The starting design was a 122-residue nanobody for which no reliable placement could be found on its target, a multi-ubiquitin domain-containing protein from a Gemmatimonadota bacterium. All structures and effects on binding described here were computed rather than measured.

Target sequence: MADLIFKVNGEEIYADHESLLAEEVLKLAKEKGAIPGNPEDYILQGDKGKYKGDDDRVNLEEDNLFIAIPNKPTPVA

Starting nanobody: QVQLQESGGGLVQAGGSLRLSCAVSGSIFSILRADWYRQAPGKQRELVASLNSDGSTDYADSVKGRFTITRDNAKNTVYLQMNSLKPEDTAVYYCHAFVLLSVDTYGVGDYWGQGTQVTVSS

In silico complex, binder last:
């Protein structure tokens, strides 16, 4: 069972360590059903700023409430 | 209950202007991003304009310089100002938005409007 609790788009998610890439946070959010799309198409926004994919690292002891927002338009047809 | 409603469409002569509105009704905290799409008969729905989450804007090449996406956060409304309209702009225009529902729950929803017809004559 994970030691840390955080939220993405209102969904409660558990992690077993405090330091994650933003991409890892978004993948967990997808698995939990918090985002419907491909994790790599999202920006993660927390209290400390915006985090992009595999470039940015999240510290869950500093930021544990997130909004995941598409950084691309929703594909159609 | 959140709904998006487009308005401002209609019949206009080539070279004319229209401003479309996409009003977000219901209890929301803010609009996170919005996009305008259009669909002409027999064509696929295509992206027209984007208001990105960082505040930047993007436009399809066919409308760049003629269309401007903006928002009024106090009214929870997104606009598409369409200038120098051409017959090839004739389509049903749809808005799509991601909204923050509440700062207490951090819920996010995405919604489509029903569309508004724009017809540009000769």
């Amino acid at each position: 069972m994970a030691d840390l609790i955080f939220k993405v788009n209102g969904e409660e998610i558990y992690a077993d360590h405090e330091s994650l890439l933003a991409e890892e946070v978004l993948k967990l959010a997808k698995e939990k059903g918090a985002i419907p799309g491909n994790p790599e198409d999202y920006i993660l926004q927390g209290d400390k700023g915006k985090y992009k994919g595999d470039d940015d690292r999240v510290n869950l002891e500093e930021d544990n409430l997130f909004i995941a927002i598409p950084n691309k338009p929703t594909p159609v047809a | 209950q959140v709904q998006l409603q487009e308005s401002g469409g209609g019949l206009v002569q080539a070279g004319g202007s229209l401003r479309l509105s996409c009003a977000v009704s219901g209890s929301i905290f803010s609009i996170l991003r919005a996009d305008w799409y259009r669909q002409a008969p027999g064509k696929q729905r295509e992206l027209v304009a984007s208001l990105n989450s960082d505040g930047s804007t993007d436009y399809a090449d066919s409308v760049k310089g003629r269309f401007t996406i903006t928002r009024d956060n106090a009214k929870n409304t997104v606009y598409l100002q369409m200038n120098s309209l051409k017959p090839e702009d004739t389509a049903v225009y749809y808005c799509h938005a991601f909204v923050l529902l509440s700062v207490d729950t951090y819920g996010v929803g995405d919604y489509w409007g029903q569309g508004t017809q724009v017809t540009v004559s000769s």

Residues are numbered sequentially along each chain, without an antibody numbering scheme. Each mutant of the binder was made from, and compared with, the best design at that point, termed the parent sequence.

The first mutant, D54N+F98P, altered CDR2 and CDR3 residues whose contacts were unknown. Modeling suggested that the binder lost affinity. Its placement remained uncertain, so neither the lost charge nor the backbone constraint of proline could be singled out.

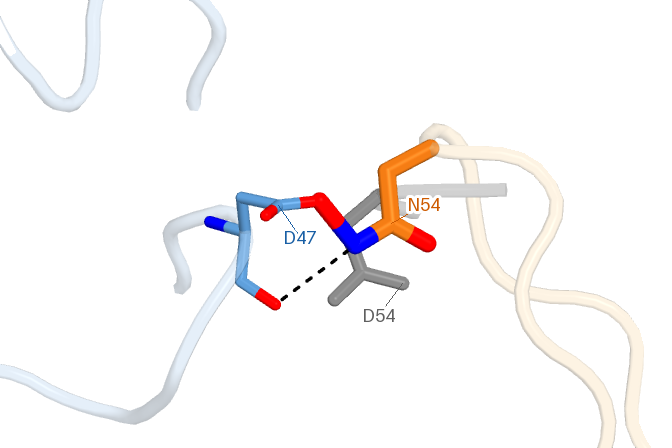
D54N near target D47, with the parent overlaid on the mutant pose (old side chain gray, new side chain orange, target residues blue). Each close-up shows one of several predicted models, with close polar atoms joined by dashes; the description keeps to bonds found in a majority of the models.

R33K+G107D exchanged one basic residue for another in CDR1 and replaced a flexible CDR3 glycine with an acid. In the model, the pair made the binder less sticky toward the target, and no dependable contacts emerged to explain why.

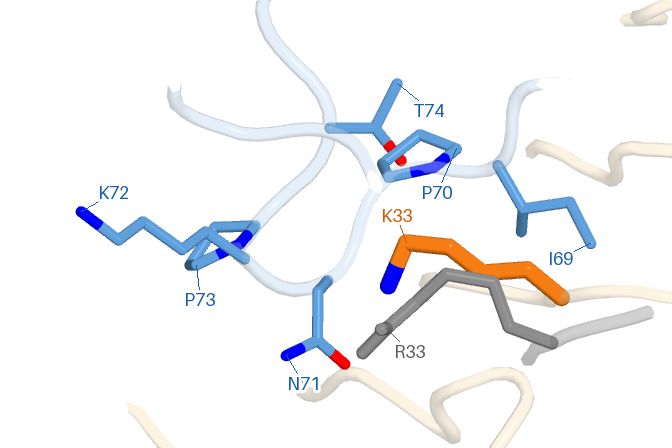
R33K with target residues I69 through T74.

G107Q placed a neutral amide at the same CDR3 position. It was predicted to leave affinity about the same, with the pose still unresolved, and the parent sequence was kept.

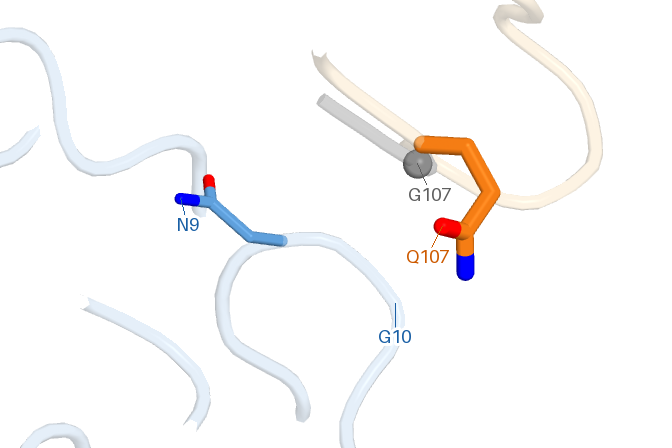
G107Q with target N9 and G10.

D54G+T105I removed an acidic side chain from CDR2 and made CDR3 more hydrophobic. The calculations suggested a loss of affinity but gave no clear interface from which to infer a cause.

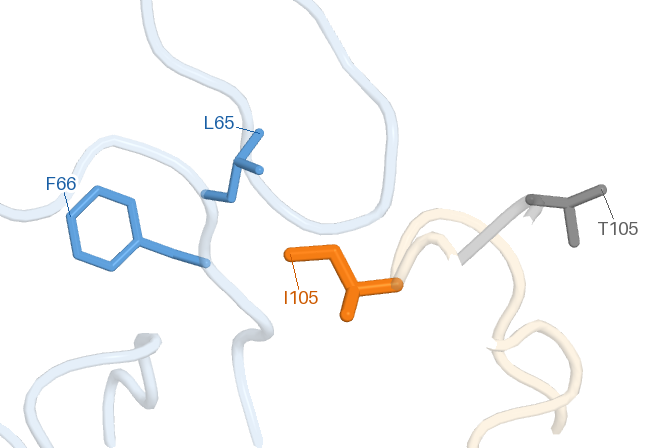
T105I near target L65 and F66, with the parent overlaid on the mutant pose.

T105Y+V108L enlarged two CDR3 side chains that had no established partners. The added bulk left the modeled binder less sticky and still without a settled orientation.

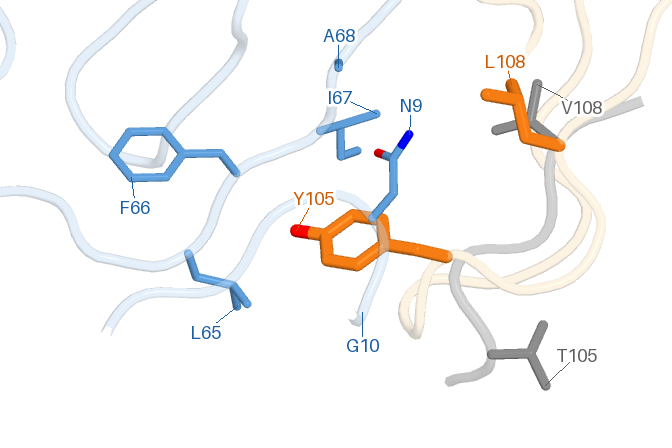
T105Y+V108L near target N9, G10 and L65 through A68, with the parent overlaid on the mutant pose.

Y106F+G107D removed a hydroxyl from CDR3 and put an acid beside it. This was predicted to reduce affinity, and the pose stayed uncertain. Both mutants containing G107D had now fared worse, although neither isolated it.

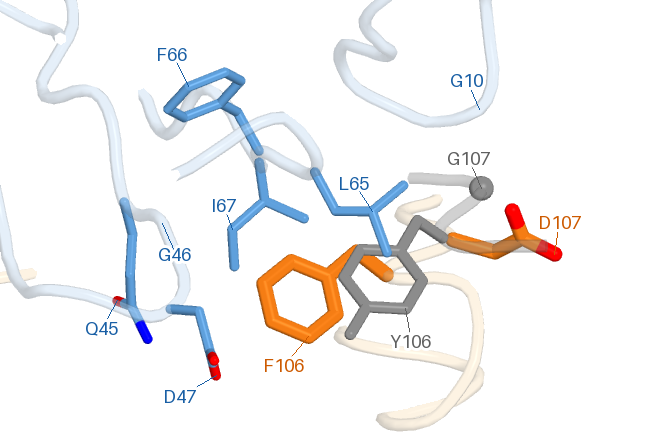
Y106F+G107D with target G10, Q45 through D47 and L65 through I67.

L32W+S53F introduced aromatic rings into CDR1 and CDR2. Modeling indicated that the binder lost affinity, and neither ring could be assigned a partner with confidence.

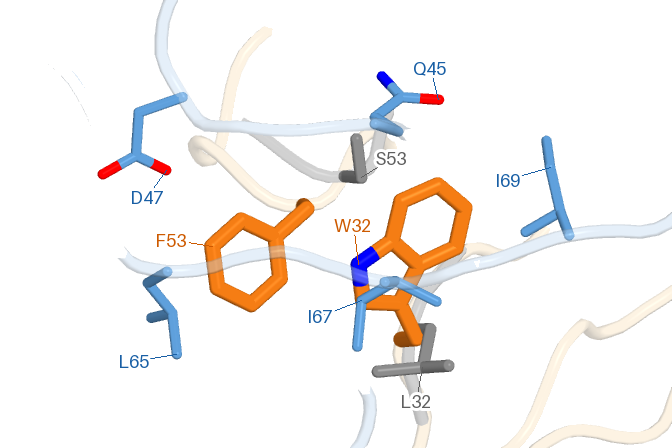
L32W+S53F near target Q45, D47, L65, I67 and I69, with the parent overlaid on the mutant pose.

D35L+Y106H made an acidic CDR1 position hydrophobic and gave CDR3 a smaller, more polar ring. The computed result was a less sticky binder whose contacts remained undefined.

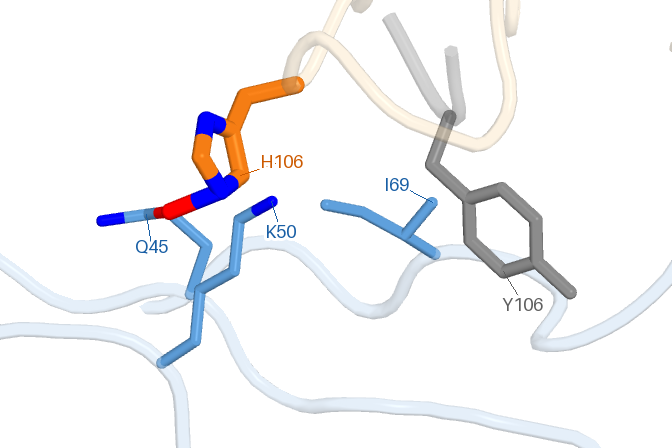
Y106H near target Q45, K50 and I69, with the parent overlaid on the mutant pose.

R33D+L100I reversed a charge in CDR1 and shifted a side-chain branch in CDR3. The pair was predicted to lower affinity. Charge reversal was the more drastic change, but no trustworthy pose tied it to the loss.

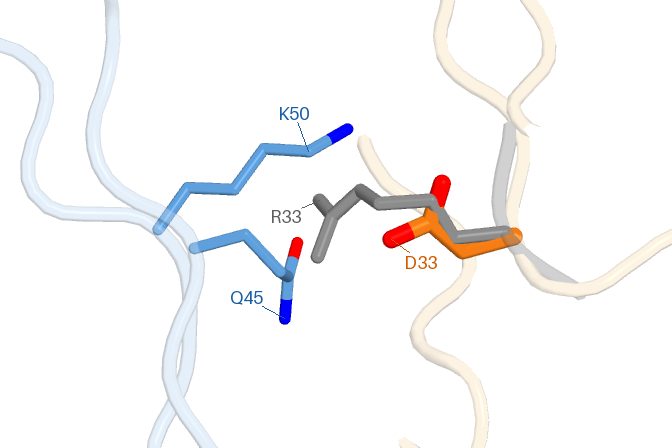
R33D near target Q45 and K50, with the parent overlaid on the mutant pose.

D35V replaced the CDR1 acid, whose partners were unknown, with a small hydrophobic residue. Modeling suggested that affinity fell. The pose was unresolved, but this result and the earlier D35L mutant were consistent with a preference for an acid here.

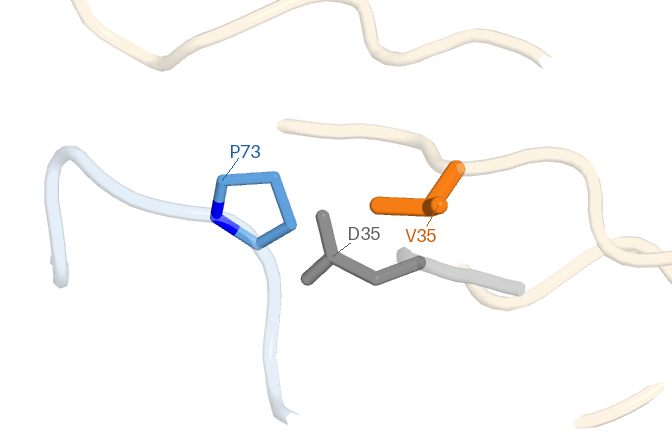
D35V with target P73.

S53Y replaced a CDR2 serine, also without known partners, with a phenolic ring. In the model, it made the binder stickier, and this mutant became the parent sequence. A pose could now be assigned, in which binder Y53 lay against target Q45, K50 and I69 and formed a hydrogen bond to Q45. Tyrosine probably suited this mixed patch by supplying both a broad nonpolar face and a polar tip. Phenylalanine lacks that tip, although its earlier result could not be separated from L32W.

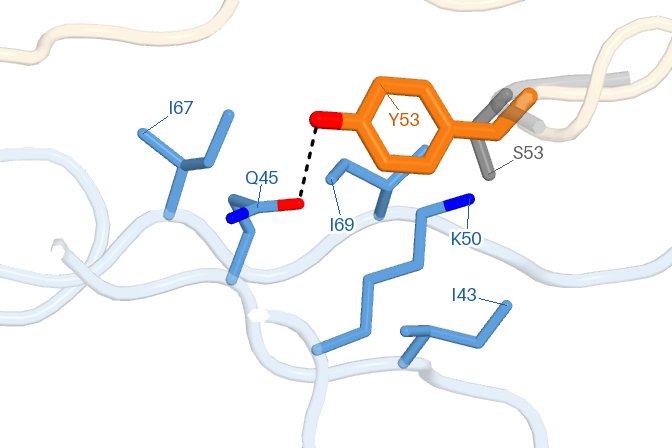
S53Y with target I43, Q45, K50, I67 and I69.

Y106R+G107Q returned to CDR3. Binder Y106 had rested against target L65 and I67 and shared a backbone hydrogen bond with target G10, while binder G107 only grazed target N9. The pair was predicted to enhance affinity and was carried forward. R106 kept the tyrosine's contacts, reached target F66 and formed a salt bridge with target D47. Q107 merely brushed target N9 and G10, and binder F98 gained contact with target I69.

Arginine plausibly fitted because its aliphatic stem could cover the hydrophobic strand while its charged end met the acid. The neutral result for G107Q alone supported this reading, but it came from a different parent and did not settle the credit.

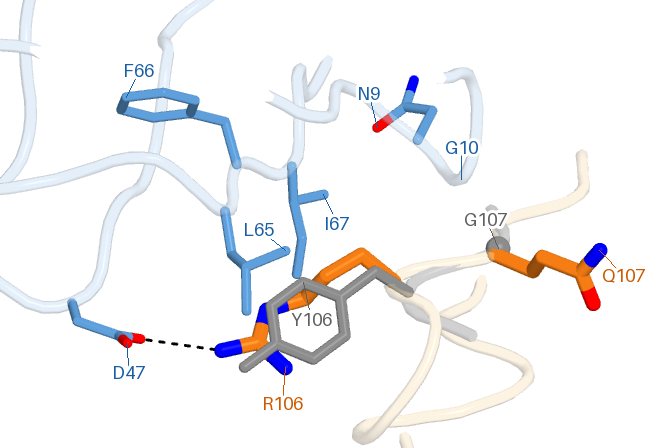
Y106R+G107Q with target N9, G10, D47 and L65 through I67.

L32Y+D35R changed two CDR1 residues, of which L32 had contacted target I69 and D35 target P73. Modeling suggested a large loss of affinity, and the mutant was discarded. The binder could no longer be placed reliably. Crowding by either larger side chain was a possible cause, as was a new positive charge in the vicinity of binder R33 and target K72.

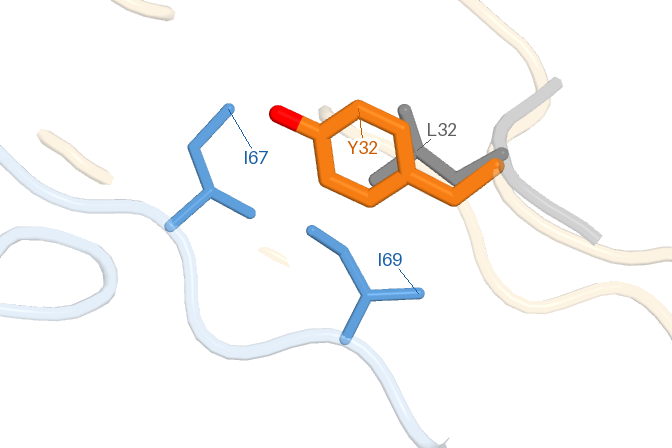
L32Y near target I67 and I69, with the mutant overlaid on the parent pose.

R33L+Y53W replaced an arginine that had touched target P70 and K72 and hydrogen-bonded to the P70 backbone, along with the tyrosine at target Q45, K50 and I69. The modeled binder became less sticky, so the parent sequence stood. L33 retained only the packing against P70. W53 contacted target I43, K50 and I69 and hydrogen-bonded to target N71 instead of Q45, while binder L32 and D35 lost their contacts with target I69 and P73. The new interactions apparently did not compensate for those lost, though either mutation could have been responsible.

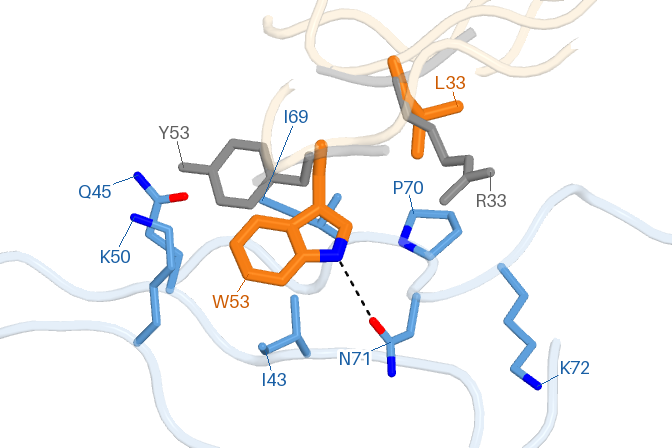
R33L+Y53W with target I43, Q45, K50 and I69 through K72.

N52F+V108T altered a CDR2 asparagine with no persistent target contact and a CDR3 valine that lay against target N9. The pair was predicted to reduce affinity sharply and was not kept. F52 reached target N71, T108 still met N9, and binder R33 exchanged its packing against target K72 for a hydrogen bond to that residue's backbone. Binder D35 and framework R45, however, lost contact with target P73 and V76, respectively. The target's C-terminal tail may have been displaced, although the contacts did not clearly explain so large a loss.

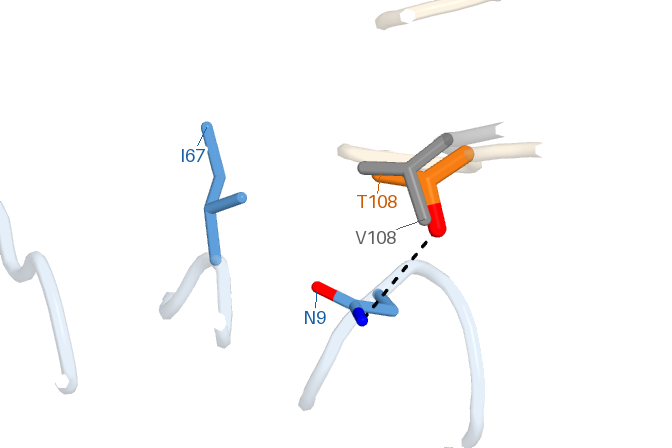
V108T with target N9 and I67.

D35E+D110G lengthened the CDR1 acid that had touched target P73 and removed a CDR3 acid with no stable partner. Modeling suggested that the binder gained affinity, and both mutations were retained. E35 formed hydrogen bonds to the backbone and side chain of target T74, whereas G110 made no lasting contact. Binder H96 and W112 also came to rest against T74, and the hydrogen bond from binder R33 moved from the backbone of target P70 to that of K72. The extra methylene probably brought the carboxylate within reach of T74, offering acceptors that valine, leucine and arginine side chains lack. An indirect contribution from D110G, through charge or loop flexibility, could not be excluded.

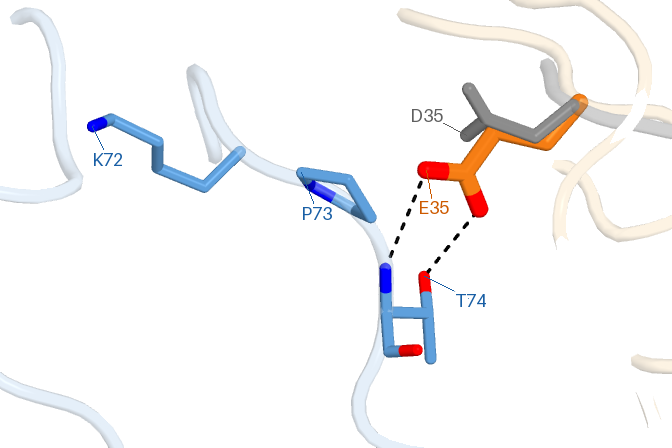
D35E with target K72, P73 and T74.

The best design overall therefore carried D35E+S53Y+Y106R+G107Q+D110G. Its predicted binding was far better than that of the starting nanobody, and its interface was modeled with moderate confidence.

Final nanobody: QVQLQESGGGLVQAGGSLRLSCAVSGSIFSILRAEWYRQAPGKQRELVASLNYDGSTDYADSVKGRFTITRDNAKNTVYLQMNSLKPEDTAVYYCHAFVLLSVDTRQVGGYWGQGTQVTVSS

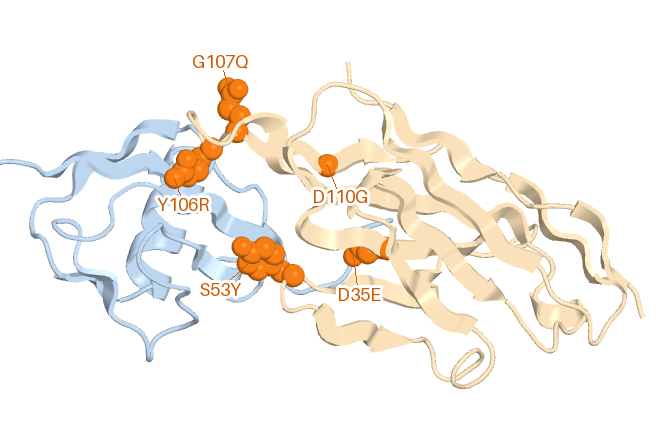
The final complex, with the target in pale blue, the binder in pale orange and side chains that differ from the starting design as orange spheres.

Taken together, the predictions favored a binder that covered the target's hydrophobic stretch from L65 to P70 and made polar contacts around it. At binder position 53 they favored tyrosine, packing against target I69 and K50 while hydrogen-bonding to Q45. At position 106 they favored a long cationic side chain spanning target L65 to I67 and pairing with D47. Nonpolar binder residues completed this surface, with L32 on target I67 and I69, F98 on I69 and P70, and V108 on N9.

Along the target's tail, the favored design used binder R33 to bond to the K72 backbone and a long acid, E35, to engage T74 together with binder H96. The framework contributed as well, with Y37 bonding to the target T74 backbone, L47 meeting target P73, and Y37, R45 and W112 contacting target V76. The predictions argued against a hydrophobic or basic residue at binder position 35, replacement of R33, and aromatics at 32 or 52. They also disfavored phenylalanine or tryptophan at 53, aspartate at 107 and replacement of V108. Apart from D35V, these cautions all rested on paired mutations and so applied most securely to the combinations tested.